# Nanobody mutants against an HPr family phosphocarrier protein

The target is an HPr family phosphocarrier protein from Eubacteriales: MIVKPITFPNHQPLNRTLAAQVVQTASRFDARVMIRRHQKVVNAKSMLGLLSLDADEQNEMFLVCDGADEEAASAAVLPFFEA

The starting binder is a nanobody (both chains are numbered sequentially): QVQLQESGGGLVQAGGSLRLSCAASGGVSSIKMMAWFRQAPGKAREFAAGIIISLELTDYEDSVKGRFTISRDNAKNTMYLQMNSLKPEDTAVYYCAADASKTRTYSSDESSFDYWGKGTQVTVSS

This is the structural model for those sequences.
């Protein structure tokens, strides 16, 4: 499992275009790709999951990748977010 | 400098339970993740369970999920591994490991851990 701190680009929630790019990229990998904020976990392979993330960041966000290709998944998805 | 000391290993029958402890001392405030690795005879050392301290996020190797539980006593800087429903395949030397790096990245990969205990033997008889 790999866990890295992330932020929204320009501190704004994902628009539909950017969320679709994240889903497409994350879906190339077998690893689970999740975004965690405190106790909330959303699937980065799901448009609905990604669009549910708001910009109110009282808690730090993390990219969580877990699986055989977790390193490649993390490296591919991380550029969509500031670390 | 972080120092790790494992205890609680031993011989147990299949289906039995053991609780391992790992006491941390030295620069313990810098520890951000702790983990148990295990090395079976003739095999590479492998991740078994880990905890990211500030996130209270636990991670388990698939073969131990539901049987092993990792926990931590923050006041004592001690990590525990409760091992239930033990199998002969769980026979290994169990190592406590700590990541005290300044990075904000966490990984269950062996190379991410700076400090290691000497290990404790767990033997599960059939």

All structures and outcomes here are computed predictions, not experimental measurements.

1. In silico, swapping I to V at binder position 52 should lower affinity relative to the parent, meaning the best design so far. I52, in CDR2, rests against V3 on a target strand, and the shorter valine only grazes it. Binder S108 also loses its side-chain hydrogen bond to the backbone of target M1. New packing by binder L57 on target V64 and binder Y106 on target M1 apparently does not compensate.

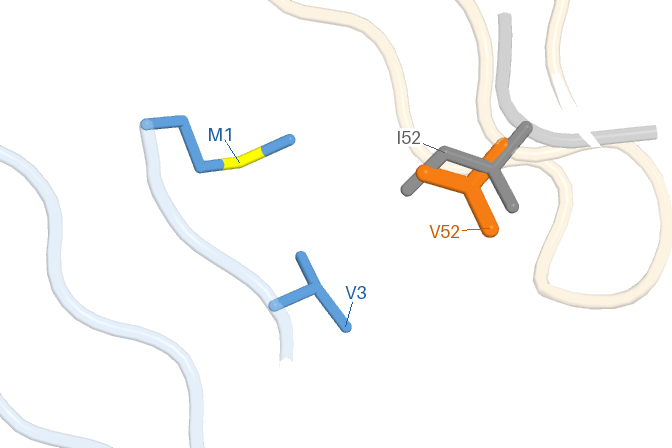
The I to V swap at position 52 near target M1 and V3, with the old side chain in gray, the new one in orange and target residues in blue. Throughout, dashed lines are the polar contacts of just the one model drawn; only those that persist from model to model count as bonds in the text.

2. For binding to the target, D to S at position 109 is predicted to be beneficial. Neither residue holds a steady contact with the target from this CDR3 position. Framework K65 of the binder no longer sits near the like-charged target R32, but the contacts offer no direct explanation for the gain. This mutant becomes the parent.

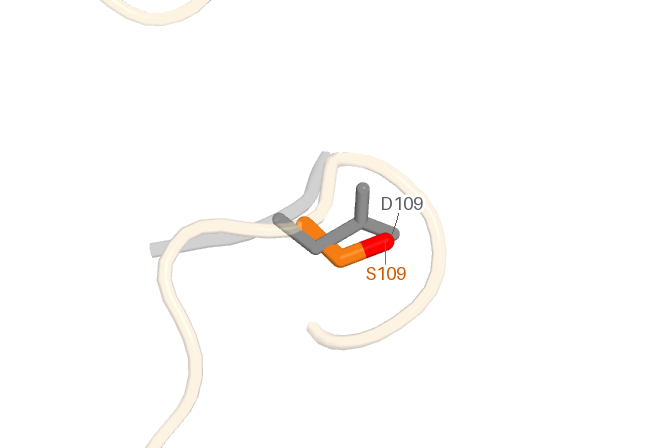
The D to S swap at position 109, with no target residue close enough to draw.

3. Per the model, combining T to I at position 58, S to R at 107 and S to A at 108 probably lowers affinity. In CDR2, I58 brushes target M1 just as threonine does. In CDR3, R107 adds packing on target I2 and a salt bridge to target E71, but brings its positive charge near target K4. A108 gives up the serine's backbone and side-chain hydrogen bonds to M1. This mutant alone cannot assign the loss to one swap.

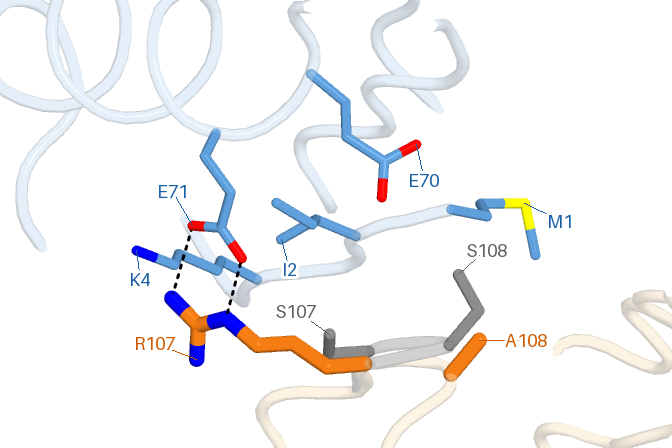
The S to R swap at position 107 and S to A at 108, with target M1, I2, K4, E70 and E71.

4. S to A at position 108, on its own, yields a binder expected to grip the target less firmly than the parent. Alanine has no hydroxyl to offer the backbone of target M1, and the backbone-to-backbone bond goes too, leaving only a light touch. Binder Y106 gains packing on M1, but the lost bonds seem to matter more in this parent. The same swap could account for the previous result.

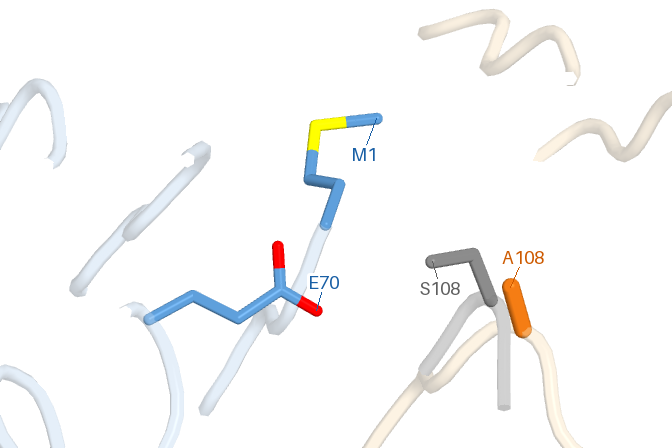
The S to A swap at position 108, with target M1 and E70.

5. The mutant with Y to N at position 106 is predicted to engage the target far less strongly than the parent. Y106, in CDR3, lies against target V3 and pairs with it backbone to backbone. With asparagine, the binder cannot be placed reliably on the target. Asparagine could make the same backbone bond, so the likely cause is the missing aromatic ring, which covers the nonpolar valine as a small amide cannot.

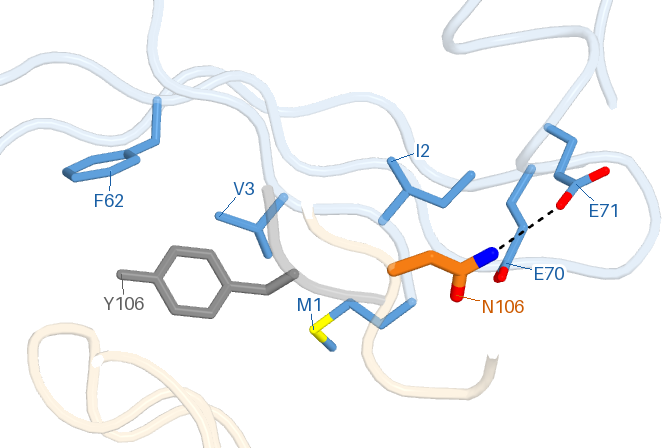
The Y to N swap at position 106, with target residues including M1, I2, V3 and F62.

6. In silico, R to D at position 104 should lower affinity sharply. This CDR3 arginine sits against target P5 and forms a salt bridge with E60, in a target loop. Aspartate keeps the P5 contact but loses the bridge. It also places a negative charge in the neighborhood of E60, so the penalty may reflect repulsion as well as lost attraction.

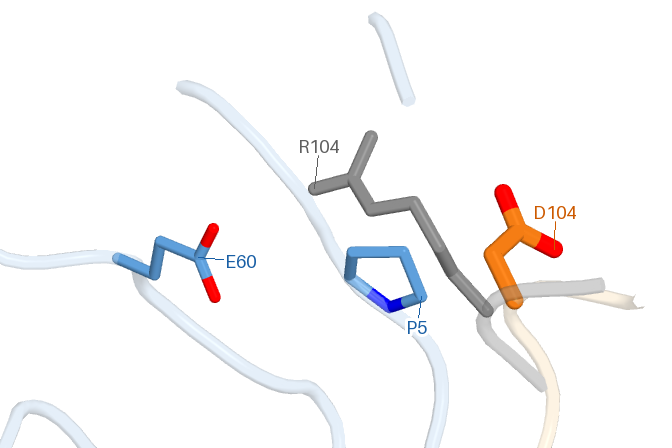
The R to D swap at position 104, with target P5 and E60.

7. For binding, the combination of I to V at position 52, S to F at 54 and S to L at 112 is computed to be beneficial. In CDR2, S54 has no steady partner, whereas F54 settles against F62 on a target strand. V52 only skims target M1 and V3, and CDR3 position 112 has no lasting contact before or after. Binder Y106 gains packing on M1, while S108 loses its hydrogen bonds to that residue. The new aromatic pairing is a plausible source of the gain, especially since valine at 52 is unfavorable alone, but the swap at 54 is not isolated here. All three swaps carry forward into the new parent.

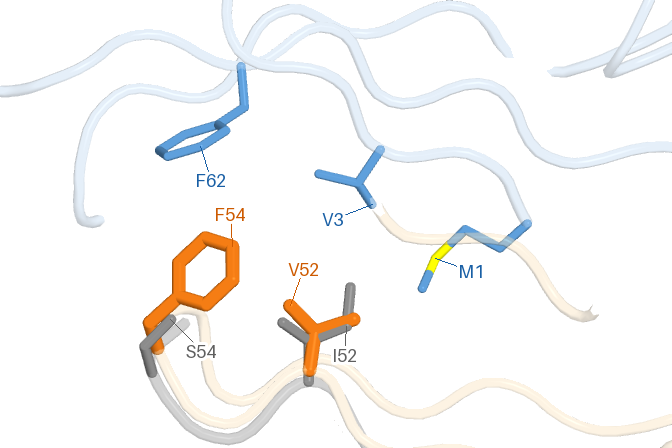
The I to V swap at position 52 and S to F at 54, with target M1, V3 and F62.

8. Per the model, E to D at position 56 probably does not alter affinity. Although it lies between CDR2 leucines that touch the target, neither acidic side chain makes a stable contact. Shortening it while keeping the charge appears to matter little, and the parent keeps E56.

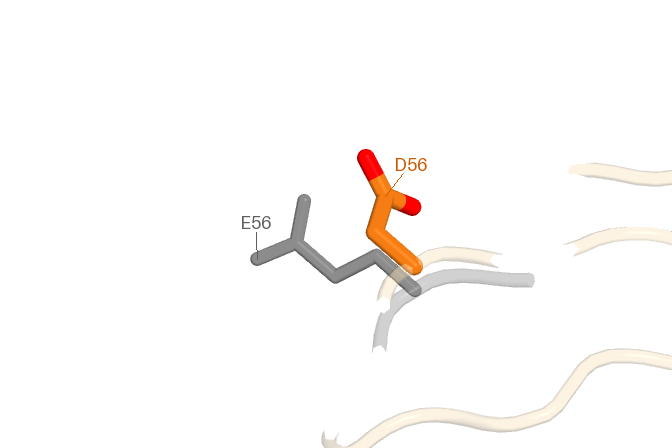
The E to D swap at position 56, with no target residue near enough to show.

9. T to G at position 105 yields a binder predicted to hold the target less firmly. T105, in CDR3, leans on K4 in the target's first strand, while glycine makes only glancing contact with target V3 and P5. Removing the side chain probably costs packing, and may also loosen the loop next to binder Y106.

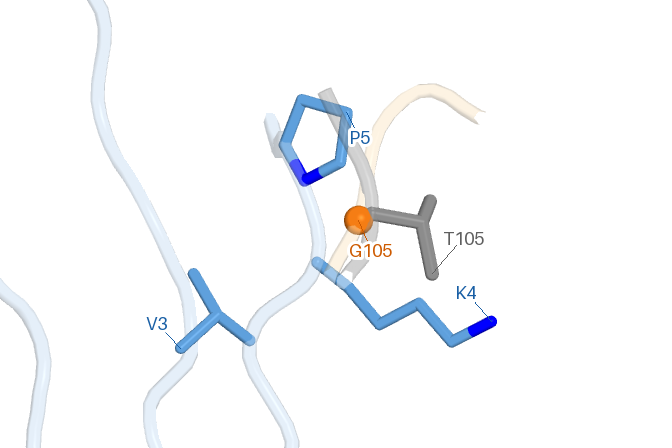
The T to G swap at position 105, with target V3, K4 and P5.

10. The mutant with F to R at position 54 is expected to engage the target much more weakly than the parent. The phenylalanine packs against target F62, and with arginine no dependable binding arrangement emerges. A flexible, charged side chain is presumably a poor replacement for a ring on this hydrophobic patch, even with target E60 nearby.

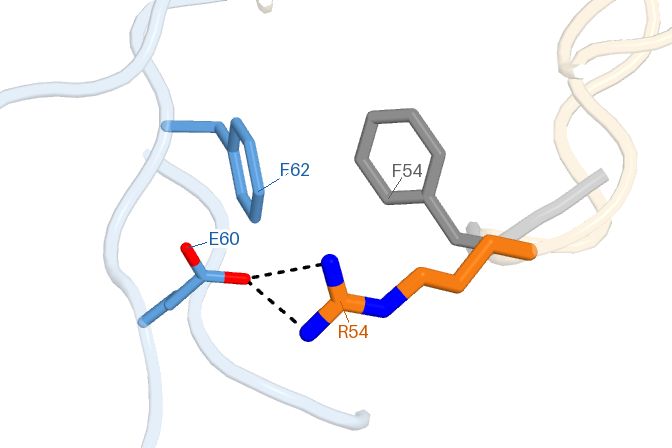
The F to R swap at position 54, with target E60 and F62.

11. In silico, S to G at position 108 should leave affinity about the same. Serine and glycine alike barely reach target M1. The contrast with alanine in mutant 4 probably lies in the parent: S108 is hydrogen-bonded to M1 in that earlier design but not in this one, so there is little left to lose. The swap is not kept.

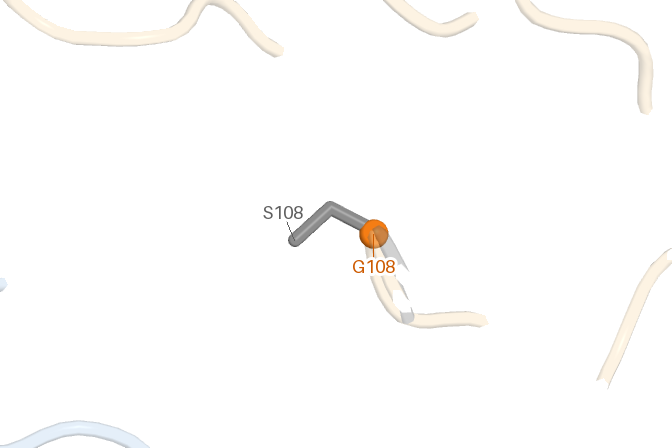
The S to G swap at position 108, with no target residue within drawing range.

12. For binding to the target, T to I at position 58 is predicted to be neutral. Both side chains make only marginal contact with target M1, so the added hydrophobic bulk seems to go unused. Binder R104 picks up packing on target F62 without a clear benefit. The parent keeps T58.

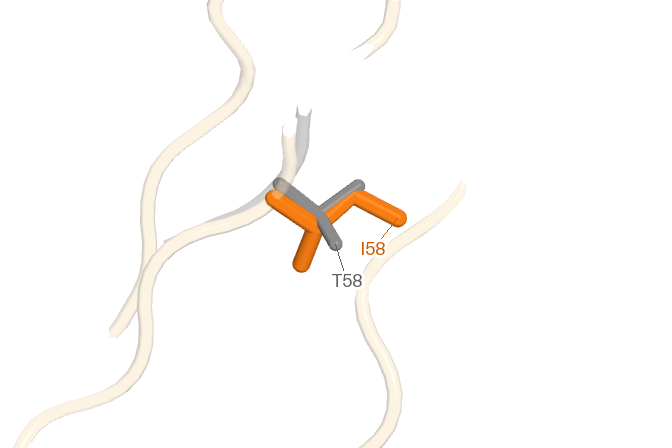
The T to I swap at position 58, with no target residue close enough to draw.

13. Per the model, F to P at position 54 probably lowers affinity by a wide margin. Where phenylalanine makes solid contact with target F62, proline scarcely touches it. Its compact ring lacks the reach, and its constrained backbone may distort CDR2. Together with the arginine result, this suggests that the parent relies on the packing of F54.

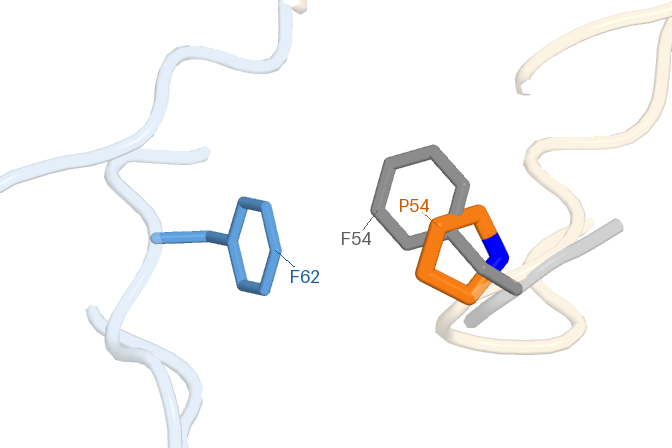
The F to P swap at position 54, with target F62.

14. D to H at position 59 yields a binder modelled to grip the target far less firmly. In the parent, this CDR2 aspartate packs against target M1 and hydrogen-bonds to its backbone, despite lying near the like-charged target D66. Histidine removes that charge conflict and keeps the packing, but loses the hydrogen bond. Binder S108 regains its bonds to M1, yet binder F54 comes off target F62, Y106 comes off M1, and K65 is again near target R32. The aspartate's bond may therefore help set the position of the whole binder.

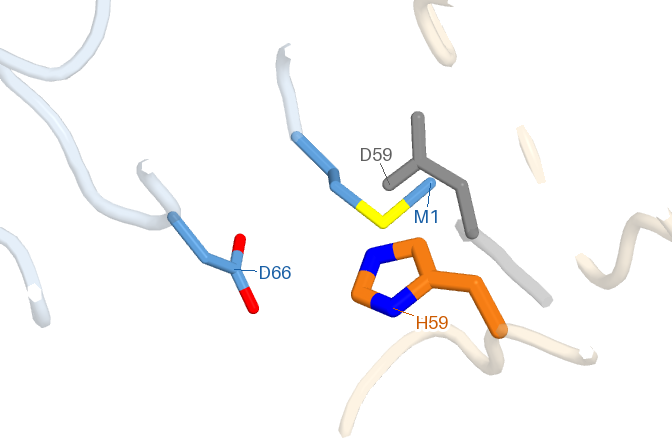
The D to H swap at position 59, with target M1 and D66.

15. The mutant with R to L at position 104 is predicted to engage the target about as strongly as the parent. It trades the salt bridge to target E60 for packing on target F62, and the exchange appears roughly even. A positive charge is thus dispensable here, which suggests that aspartate in mutant 6 suffers from adding a negative charge with no new packing in return. The parent retains R104.

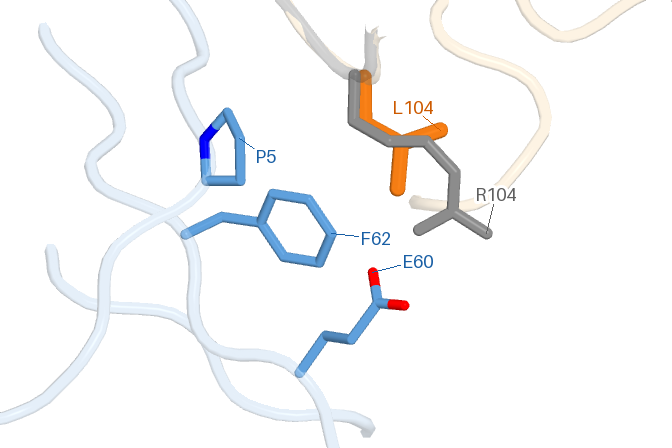
The R to L swap at position 104, with target P5, E60 and F62.

16. In silico, making F to L at position 54, L to Q at 55 and R to K at 104 together should greatly lower affinity. In the parent, F54 and L55 both cover target F62, L55 has a backbone hydrogen bond with target R36, and R104 bridges to target E60. The mutant has no trustworthy docked structure. Lysine preserves the charge, so the smaller and more polar CDR2 pair is the likelier cause, though the swaps cannot be separated.

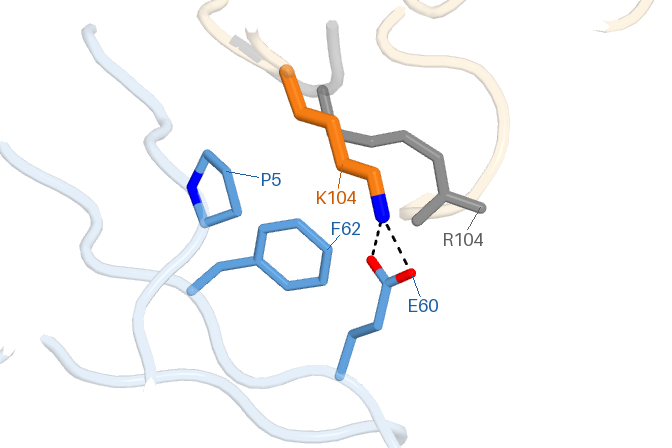
The R to K swap at position 104, with target P5, E60 and F62.

17. For binding, S to D at position 108 is predicted to be strongly detrimental. The serine only brushes target M1, yet with aspartate the model cannot settle on a bound position. The parent's contacts do not explain so large an effect. Since glycine is tolerated in the same parent, added charge or bulk is the suspect, perhaps because acidic target E70 lies in this region.

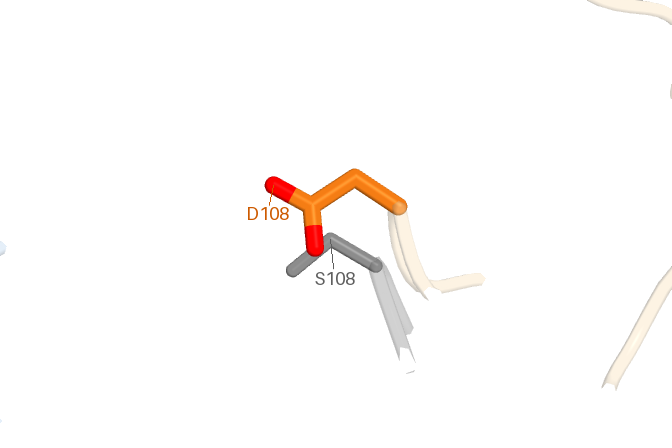
The S to D swap at position 108, with no target residue near enough to show.

18. Per the model, M to S at position 33 probably boosts affinity. Neither side chain has a steady target contact from this CDR1 position. Elsewhere, binder F54 gains packing on target V3, and binder R104 now packs against target E60 as well as bridging to it. The effect looks indirect, with the smaller residue perhaps letting the neighboring loops sit closer. The swap is kept.

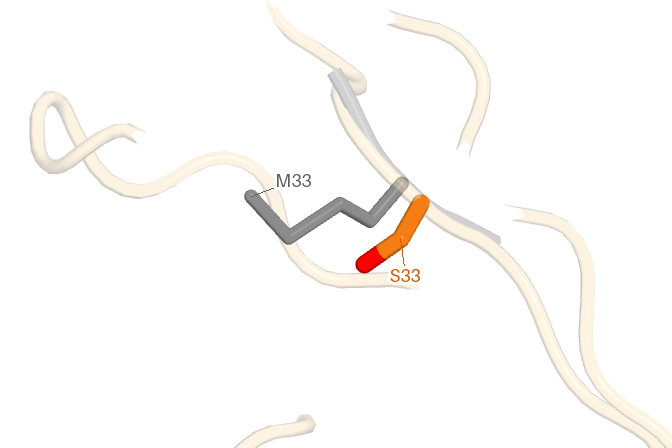
The M to S swap at position 33, with no target residue within drawing range.

Mutant 18 is the best design overall, with a confidently modelled interface and far better predicted binding than the starting nanobody. It carries M to S at position 33, I to V at 52, S to F at 54, D to S at 109 and S to L at 112.

Its sequence is: QVQLQESGGGLVQAGGSLRLSCAASGGVSSIKSMAWFRQAPGKAREFAAGIVIFLELTDYEDSVKGRFTISRDNAKNTMYLQMNSLKPEDTAVYYCAADASKTRTYSSSESLFDYWGKGTQVTVSS

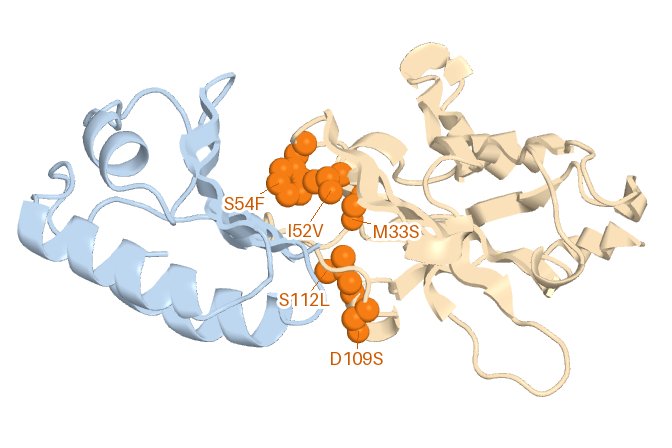
The final complex, with the target in pale blue, the binder in pale orange and the side chains that differ from the start as orange spheres.

Against this target, the predictions favor hydrophobic cover over M1, V3 and F62, held in place by hydrogen bonds to the target's backbone. CDR2 supplies an aromatic F54 on target V3 and F62, L55 on F62 and R36, and L57 on M1 and R36. Binder D59 bonds to the backbone of M1 and is preferred to histidine despite nearby target D66. CDR3 supplies an aromatic Y106 that covers M1 and V3 and pairs with the V3 backbone, with T105 against target P5. Position 104 can offer either an arginine for target E60 or a leucine for F62.

The predictions disfavor arginine or proline at 54, asparagine at 106, glycine at 105 and aspartate at 104 or 108. They favor keeping serine at 108 wherever it is hydrogen-bonded to target M1. Positions 56 and 58 tolerate the conservative swaps tried, while serine at 33 and 109 is favored even without a steady target contact.